Biochemist: The target is a globin domain-containing protein from Marivita: MLTTPQVELIQNSFTAAVTARDDLVTDFYQTLFLKAPSVRGMFKEDISDQSEKLAAILQLAVQKLGDLEALVGPLHALGAQHVEYGAEPGHYTAVAETLVECLARAVGPDWTEDHAAAWNNAFTFIAQTMLDGADMAAPRQ

The starting antibody Fv, numbered sequentially along each chain, is: VH: DVQLQESGPGLVKPSQSLSLTCTVTGYSITSLSVWNWIRQFPGNELEWMGYIRDSGSTYYNPSLKSRISITRDTSKNQFFLQLNPVTTEDTATYYCARAYSGYFILDYWGQGTLVTVSA VL: DIKMTQSPSLMSASPGEKVTMTCSASSSVFAVYWYQQKPRSSPKPWIYLTSNLASGVPARFSGSGSGTSYSLTISSMEAEDAATYYCQQKSKGLLTFGAGTKLEIK

Here is the predicted structure of the unmutated complex.
Amino acid sequence: MLTTPQVELIQNSFTAAVTARDDLVTDFYQTLFLKAPSVRGMFKEDISDQSEKLAAILQLAVQKLGDLEALVGPLHALGAQHVEYGAEPGHYTAVAETLVECLARAVGPDWTEDHAAAWNNAFTFIAQTMLDGADMAAPRQ
Amino acid sequence: DVQLQESGPGLVKPSQSLSLTCTVTGYSITSLSVWNWIRQFPGNELEWMGYIRDSGSTYYNPSLKSRISITRDTSKNQFFLQLNPVTTEDTATYYCARAYSGYFILDYWGQGTLVTVSA
Amino acid sequence: DIKMTQSPSLMSASPGEKVTMTCSASSSVFAVYWYQQKPRSSPKPWIYLTSNLASGVPARFSGSGSGTSYSLTISSMEAEDAATYYCQQKSKGLLTFGAGTKLEIK
Repeated sequence: MLTTPQVELIQNSFTAAVTARDDLVTDFYQTLFLKAPSVRGMFKEDISDQSEKLAAILQLAVQKLGDLEALVGPLHALGAQHVEYGAEPGHYTAVAETLVECLARAVGPDWTEDHAAAWNNAFTFIAQTMLDGADMAAPRQ
Repeated sequence: DVQLQESGPGLVKPSQSLSLTCTVTGYSITSLSVWNWIRQFPGNELEWMGYIRDSGSTYYNPSLKSRISITRDTSKNQFFLQLNPVTTEDTATYYCARAYSGYFILDYWGQGTLVTVSA
Repeated sequence: DIKMTQSPSLMSASPGEKVTMTCSASSSVFAVYWYQQKPRSSPKPWIYLTSNLASGVPARFSGSGSGTSYSLTISSMEAEDAATYYCQQKSKGLLTFGAGTKLEIK
């Protein structure tokens, strides 16, 4: 459901974003806490571990966009881990919106609606797969 | 090209067991997918009944949990619905359908089989 | 358990009219799915994860929404769009469908 042009848009814009800024993850957390102050309490005062996990998820997603089946297992595991943090569906939406905003800011004037659509498609896949993993880890009804 | 086909008896008596087979071609039921049973009542209401995952794990609609069983035979690339006991309220068109694990869209449906529960 | 309420249950539109139908969830969900069904046919995937068109779906269709409120829009009604549309969500491993909106051509 990602097209070849969408994969290229994501990979090229990710390279542009990380080339333009070495603080992309810091910008993400600052923006997230401004947009959704209620989630700040879910994070440690030192966010180093969460920053590494986010960077790993982004790098894995970008690296494997041509083979979404390879992402399902790792994302199921990540989703299951986030049950311990009390993560809920609305949290994934807030994260996805914040990431798109930060990527758009880092890419700058070259950012288009097609970039936003491609990244939203990718983040929706990631979030839904993590939510499925959380469902598998939860007690059955 | 993935295809699903339901098969089984079209008429079942109340208090007996309903058994249906879904035969899958063009895709292995052990590949990354979730295999669903969904029924449609005479008033066109859809009800998800349950699924069996590619791993073999099952999930059931709580309203049916005491009566439903979903199993599979991976050597025949088939999965099965058993509903026991049935009442006239179980009269419906029964569909099998695939959901791809990553997006959870029900992207391939069988043609459906009408099951009438009548004395 | 999340209930999905679709509105209206029945509507009509002339060719070229804009059509909007809604799907409300009893509590917040991550995304909704839409299926098109014509008489004597199986449901077809139409929109997945709120706003993504399934393969072969005309560009005049769109989906939107978040939280508890979602919609399907047809920018310009065509005769072939007459069908029943179902929304669906998945939460905590359970799938729930709305009762459907039947769309007729005038």

Structural biologist: Every structure and binding effect here is a computed prediction, and nothing has been measured.

Biochemist: Does heavy-chain F104M retain, exceed or fall short of the starting design's predicted binding?

Structural biologist: It is predicted to fall far short. F104, in CDR-H3, rests against target D132, and with methionine no reliable complex emerges. A flexible chain may be a poor substitute for that rigid ring.

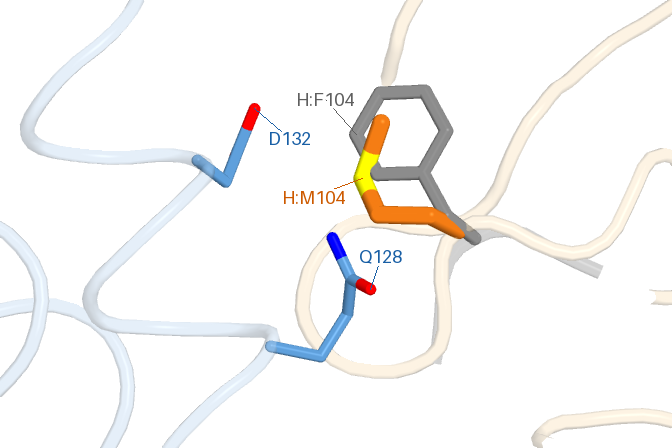
Heavy-chain F104M near target Q128 and D132, with the old side chain gray, the new one orange and target residues blue. Throughout, dashed lines are the polar contacts of just the one model drawn; the text follows the consensus of the predictions, so the two can differ.

Biochemist: Would you expect heavy-chain F104M + light-chain G93R to loosen the hold?

Structural biologist: Yes, the modelled hold loosens greatly. G93, in CDR-L3, hydrogen-bonds through its backbone to target D135. The variant has no dependable pose, but F104M alone does that too, so we learn little about arginine.

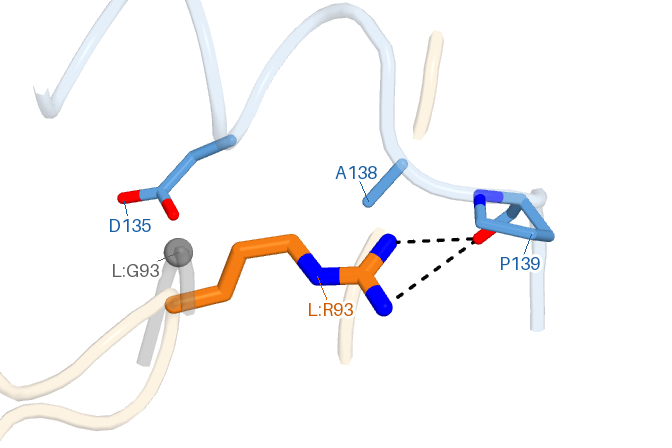
Light-chain G93R near target D135, A138 and P139.

Biochemist: Is heavy-chain L32V + F104M a predicted upgrade?

Structural biologist: No, it's a large predicted downgrade. L32, in CDR-H1, lies against target E69 and V72. The pose is again uncertain, and F104M could mask whatever valine does.

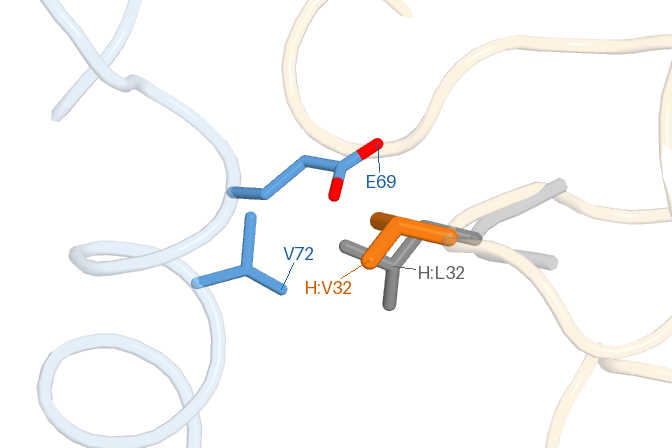
Heavy-chain L32V near target E69 and V72.

Biochemist: Tell me if heavy-chain Y59D compromises predicted binding.

Structural biologist: Yes, computed binding suffers. Y59, in CDR-H2, only grazes target D135 and M136. Aspartate leaves the complex too uncertain for contacts to explain the loss.

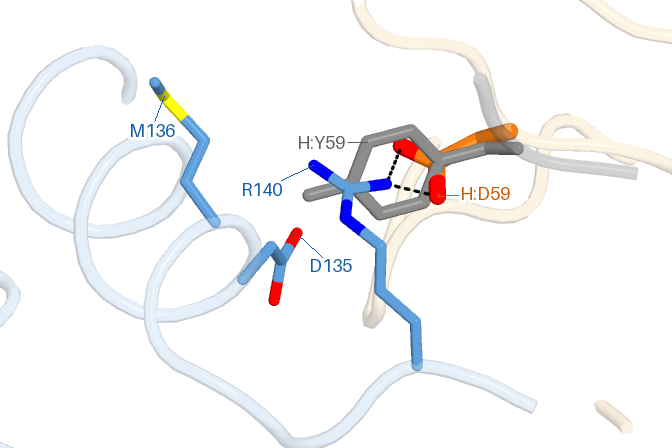
Heavy-chain Y59D near target D135, M136 and R140.

Biochemist: How does heavy-chain Y103Q + light-chain K92Y compare with the baseline, still our starting design?

Structural biologist: Its predicted binding falls far short. Heavy-chain Y103 sits against target M1, L68 and F125, while the light-chain K92 backbone bonds to D135. No convincing pose remains. Glutamine probably suits that greasy patch poorly, but either change could be responsible.

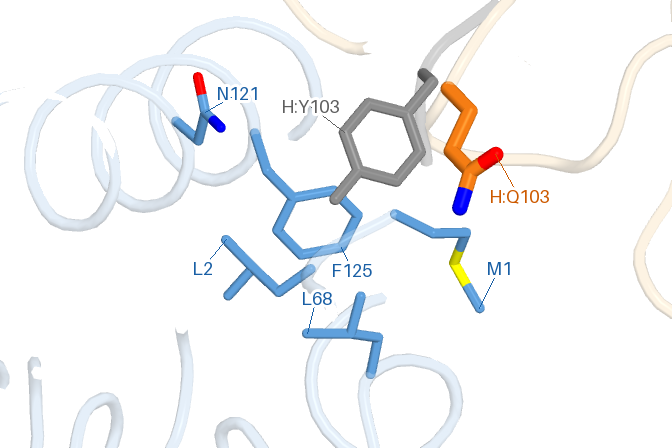
Heavy-chain Y103Q near target M1, L68 and F125.

Biochemist: Would you expect heavy-chain Y59D + light-chain G93R to weaken the grip?

Structural biologist: No, the predicted grip tightens, making this the baseline. Heavy-chain D59 forms a salt bridge with target R140. Where glycine bonded only to D135, light-chain R93 hydrogen-bonds to the backbone of D135, M136 and A138, despite the like charge of R140 nearby. Heavy-chain Y103 also gains a bond to target N121. Since Y59D alone does worse, the changes may cooperate, though G93R is never tried alone.

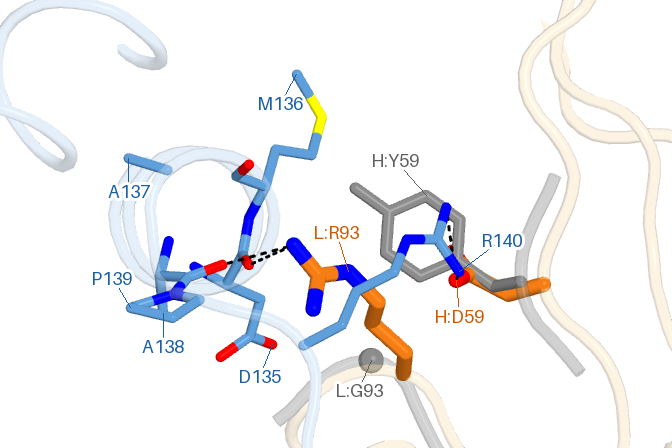
Light-chain G93R and heavy-chain Y59D near target D135, M136, A138 and R140.

Biochemist: Is light-chain Y33E + L49Y an upgrade in the predictions?

Structural biologist: No, it's a predicted sideways move, and isn't kept. In CDR-L1, E33 hydrogen-bonds to target Q128, which tyrosine only brushed. In CDR-L2, Y49 adds A127 to leucine's contacts with T124 and Q128. However, heavy-chain Y103 loses target L68 and its bond to the L2 backbone, so gains and losses may cancel.

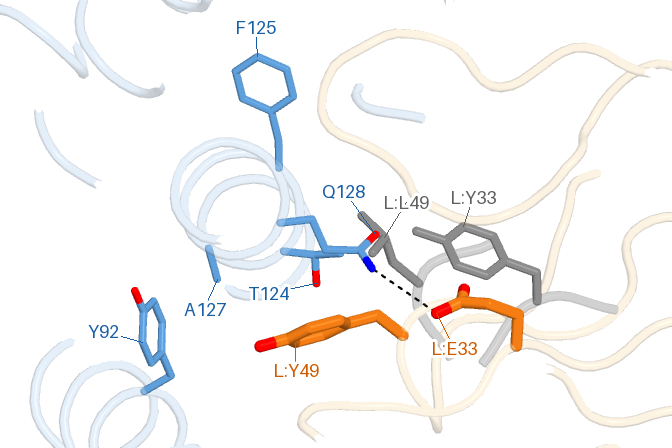
Light-chain L49Y and Y33E near target T124, A127 and Q128.

Biochemist: Does heavy-chain L32V by itself compromise modelled binding?

Structural biologist: It doesn't; predicted binding strengthens, and valine joins the baseline. It still meets target E69 and V72, and heavy-chain Y100 now settles against E69. Perhaps the shorter side chain lets the neighbouring loop fit better.

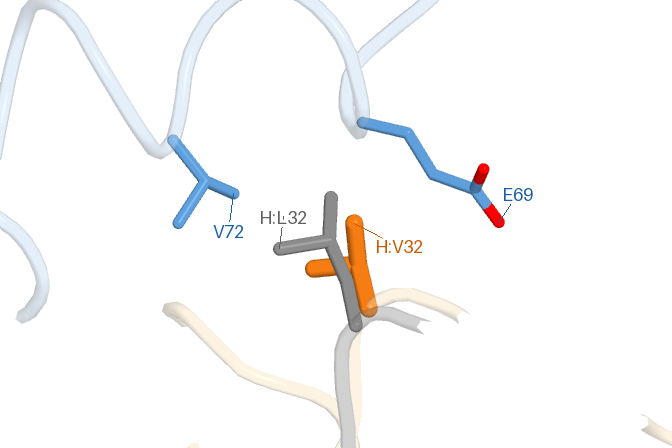
Heavy-chain L32V beside target E69 and V72.

Biochemist: Does heavy-chain Y103L + light-chain L49P match, exceed or trail the baseline?

Structural biologist: It trails in predicted binding. Heavy-chain L103 keeps target M1 and F125 and picks up T124, but loses L68 and tyrosine's hydrogen bonds to N121 and the L2 backbone. Light-chain P49 gives up Q128, and neighbouring Y48 loses its bonds to M1 and N121. Those missing polar links plausibly contribute.

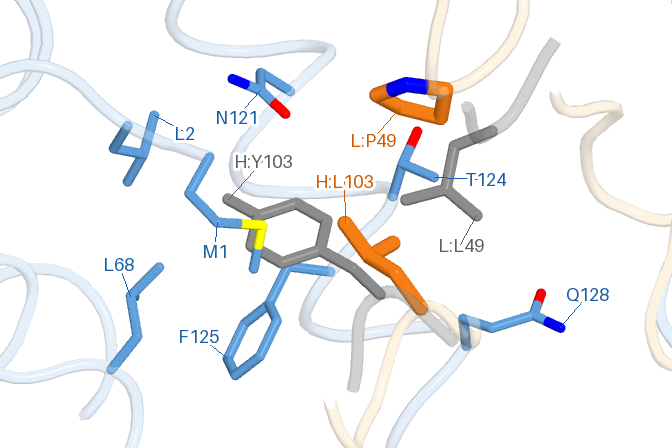
Heavy-chain Y103L and light-chain L49P near target M1, N121, T124 and F125.

Biochemist: Would you expect heavy-chain D59P + light-chain L49F to loosen the hold?

Structural biologist: Yes, the predicted hold is much looser. Proline cannot make the salt bridge to target R140, and the backbone bond from heavy-chain T58 to R140 goes too. Light-chain F49 adds contact with F125. Releasing R140 seems the likelier cost, though this step cannot separate them.

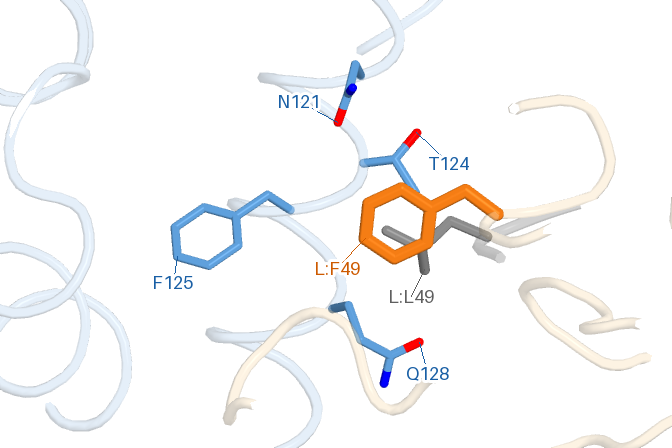
Light-chain L49F near target T124, F125 and Q128.

Biochemist: Is heavy-chain G102I + light-chain R93N a predicted upgrade?

Structural biologist: No, it's a steep downgrade in the model. Glycine sits lightly by target F125, Q128 and T129, whereas heavy-chain I102 presses on M1, L68, E69 and F125. Light-chain N93 touches only D135, losing arginine's hydrogen bonds. Crowding in CDR-H3, shorter reach in CDR-L3, or both could be at fault.

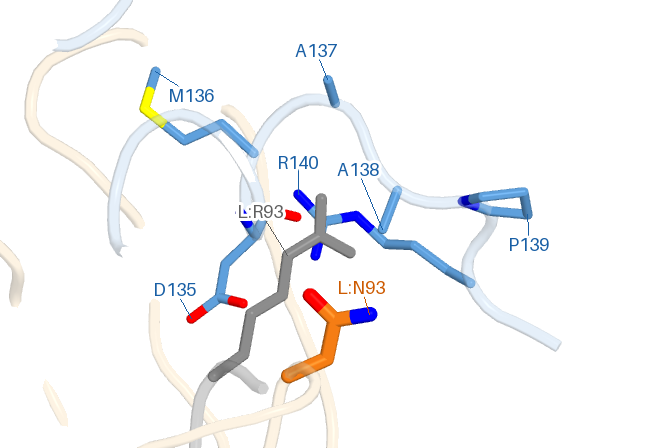
Light-chain R93N near target D135, M136, A138 and R140.

Biochemist: Tell me if heavy-chain V32I + D59V compromises predicted binding.

Structural biologist: Yes, computed binding drops severely, with no trustworthy pose. Isoleucine adds bulk where valine meets target E69 and V72, and V59 lacks the charge to pair with R140. Either might matter.

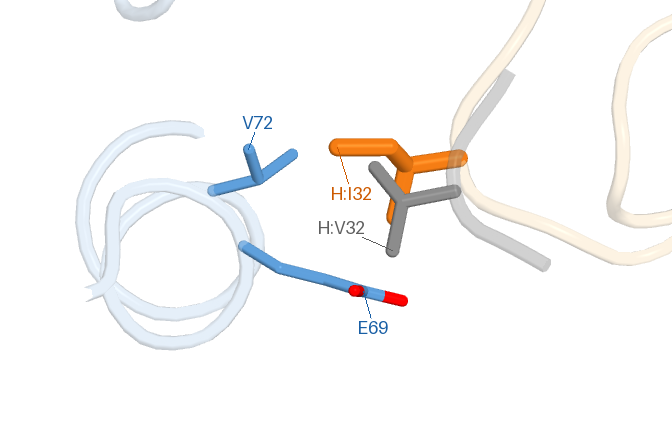
Heavy-chain V32I near target E69 and V72.

Biochemist: Does light-chain R93K retain, exceed or fall short of the baseline's modelled binding?

Structural biologist: It roughly retains it in the prediction, so arginine stays. Lysine hydrogen-bonds to target D135 but loses M136 and A138, while also escaping the like charge of R140. Those effects may offset each other.

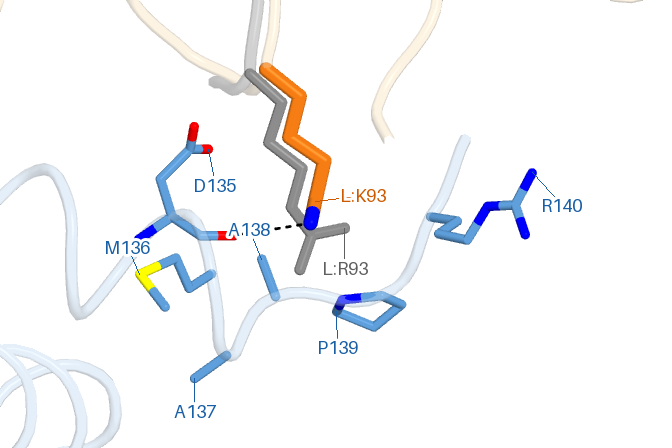
Light-chain R93K near target D135, M136, A138 and R140.

Biochemist: Would you expect heavy-chain V32I + Y103F to weaken the grip?

Structural biologist: Yes, the predicted grip is far weaker. I32 keeps target V72 but loses E69. F103 still lies against M1, L68 and F125, yet its bonds to N121 and the L2 backbone disappear. The missing hydroxyl may matter, although V32I shares suspicion.

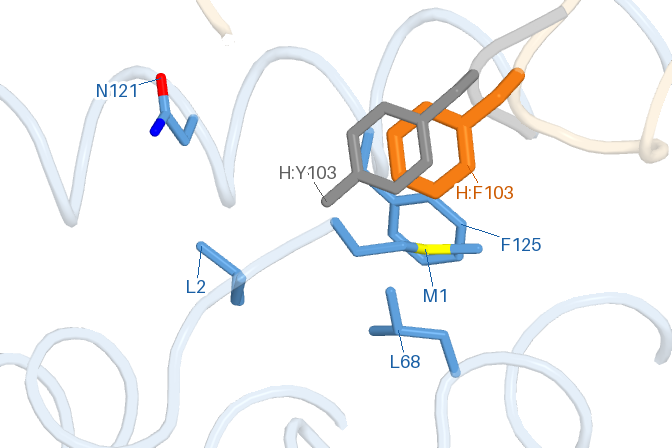
Heavy-chain Y103F near target M1, L2, L68, N121 and F125.

Biochemist: Is heavy-chain R53Y + light-chain L49I an upgrade in the predictions?

Structural biologist: No, it's a major predicted downgrade, without a credible pose. R53, in CDR-H2, forms a salt bridge with target D132 and leans on M136. Tyrosine cannot supply that charge, a plausible cause, though isoleucine might also disturb the fit against T124 and Q128.

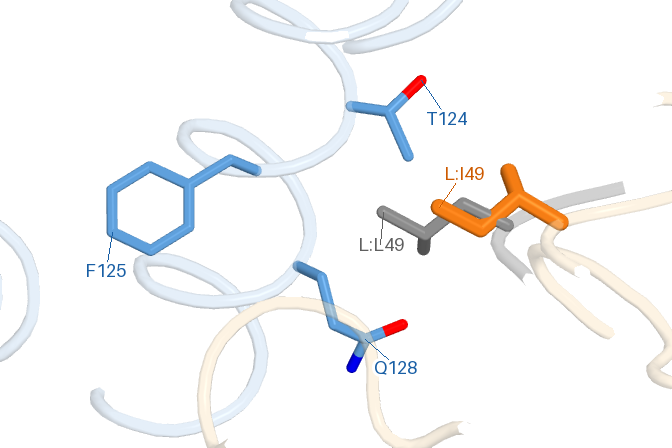
Light-chain L49I near target T124, F125 and Q128.

Biochemist: Does heavy-chain Y103I + light-chain L49H compromise modelled binding?

Structural biologist: Yes, predicted binding weakens. Heavy-chain I103 retains target M1 and F125 but loses L68 and tyrosine's hydrogen bonds. Light-chain H49 keeps T124 and trades Q128 for N121. This resembles the earlier leucine and proline step, again without isolating either change.

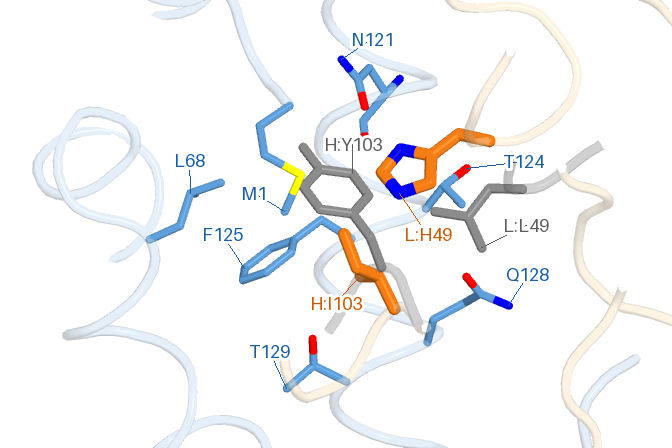
Heavy-chain Y103I and light-chain L49H near target M1, N121, T124 and F125.

Biochemist: Does heavy-chain Y100W + light-chain K92R match, exceed or trail the baseline?

Structural biologist: It exceeds it in predicted binding, and both changes stay. Heavy-chain Y100 touches target M1 and E69, while tryptophan spans L68, E69 and F125. Light-chain R92 preserves the backbone bond to D135. The larger ring may cover the hydrophobic patch better, but credit belongs to the pair.

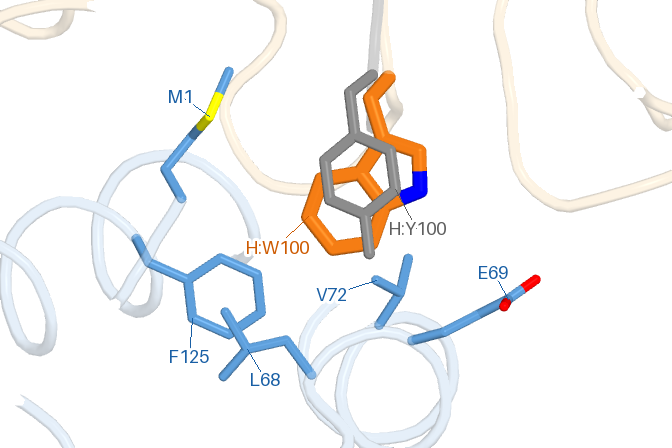
Heavy-chain Y100W near target M1, L68, E69 and F125.

Biochemist: Which design comes out best overall?

Structural biologist: That last one, carrying heavy-chain L32V + Y59D + Y100W and light-chain K92R + G93R. It has a confidently modelled interface and far better predicted binding than the start. Its sequence is: VH: DVQLQESGPGLVKPSQSLSLTCTVTGYSITSVSVWNWIRQFPGNELEWMGYIRDSGSTDYNPSLKSRISITRDTSKNQFFLQLNPVTTEDTATYYCARAWSGYFILDYWGQGTLVTVSA VL: DIKMTQSPSLMSASPGEKVTMTCSASSSVFAVYWYQQKPRSSPKPWIYLTSNLASGVPARFSGSGSGTSYSLTISSMEAEDAATYYCQQKSRRLLTFGAGTKLEIK

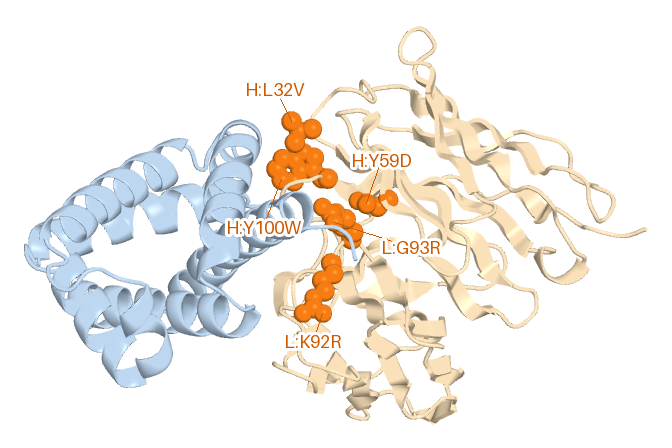
The final complex, with the target pale blue, the binder pale orange and side chains that differ from the start as orange spheres.

Biochemist: So what does this target want from a binder?

Structural biologist: The predictions favor aromatic rings in CDR-H3: heavy-chain W100 and Y103 against target L68 and F125, with the tyrosine also bonding to N121, and F104 against D132. Compact heavy-chain V32 suits E69 and V72. Light-chain F30 and L49, both nonpolar, cover the helix around T124 and Q128.

They also favor complementary charges: heavy-chain R53 and light-chain K90 at target D132, with K90 also reaching D135. Heavy-chain D59 meets R140, and belongs with a long basic residue at light-chain position 93, arginine or lysine, near D135.

The clearest thing to avoid is heavy-chain F104M. On weaker evidence from paired changes, the predictions discourage replacing heavy-chain Y103, enlarging G102 or V32, and removing the charge from R53 or D59.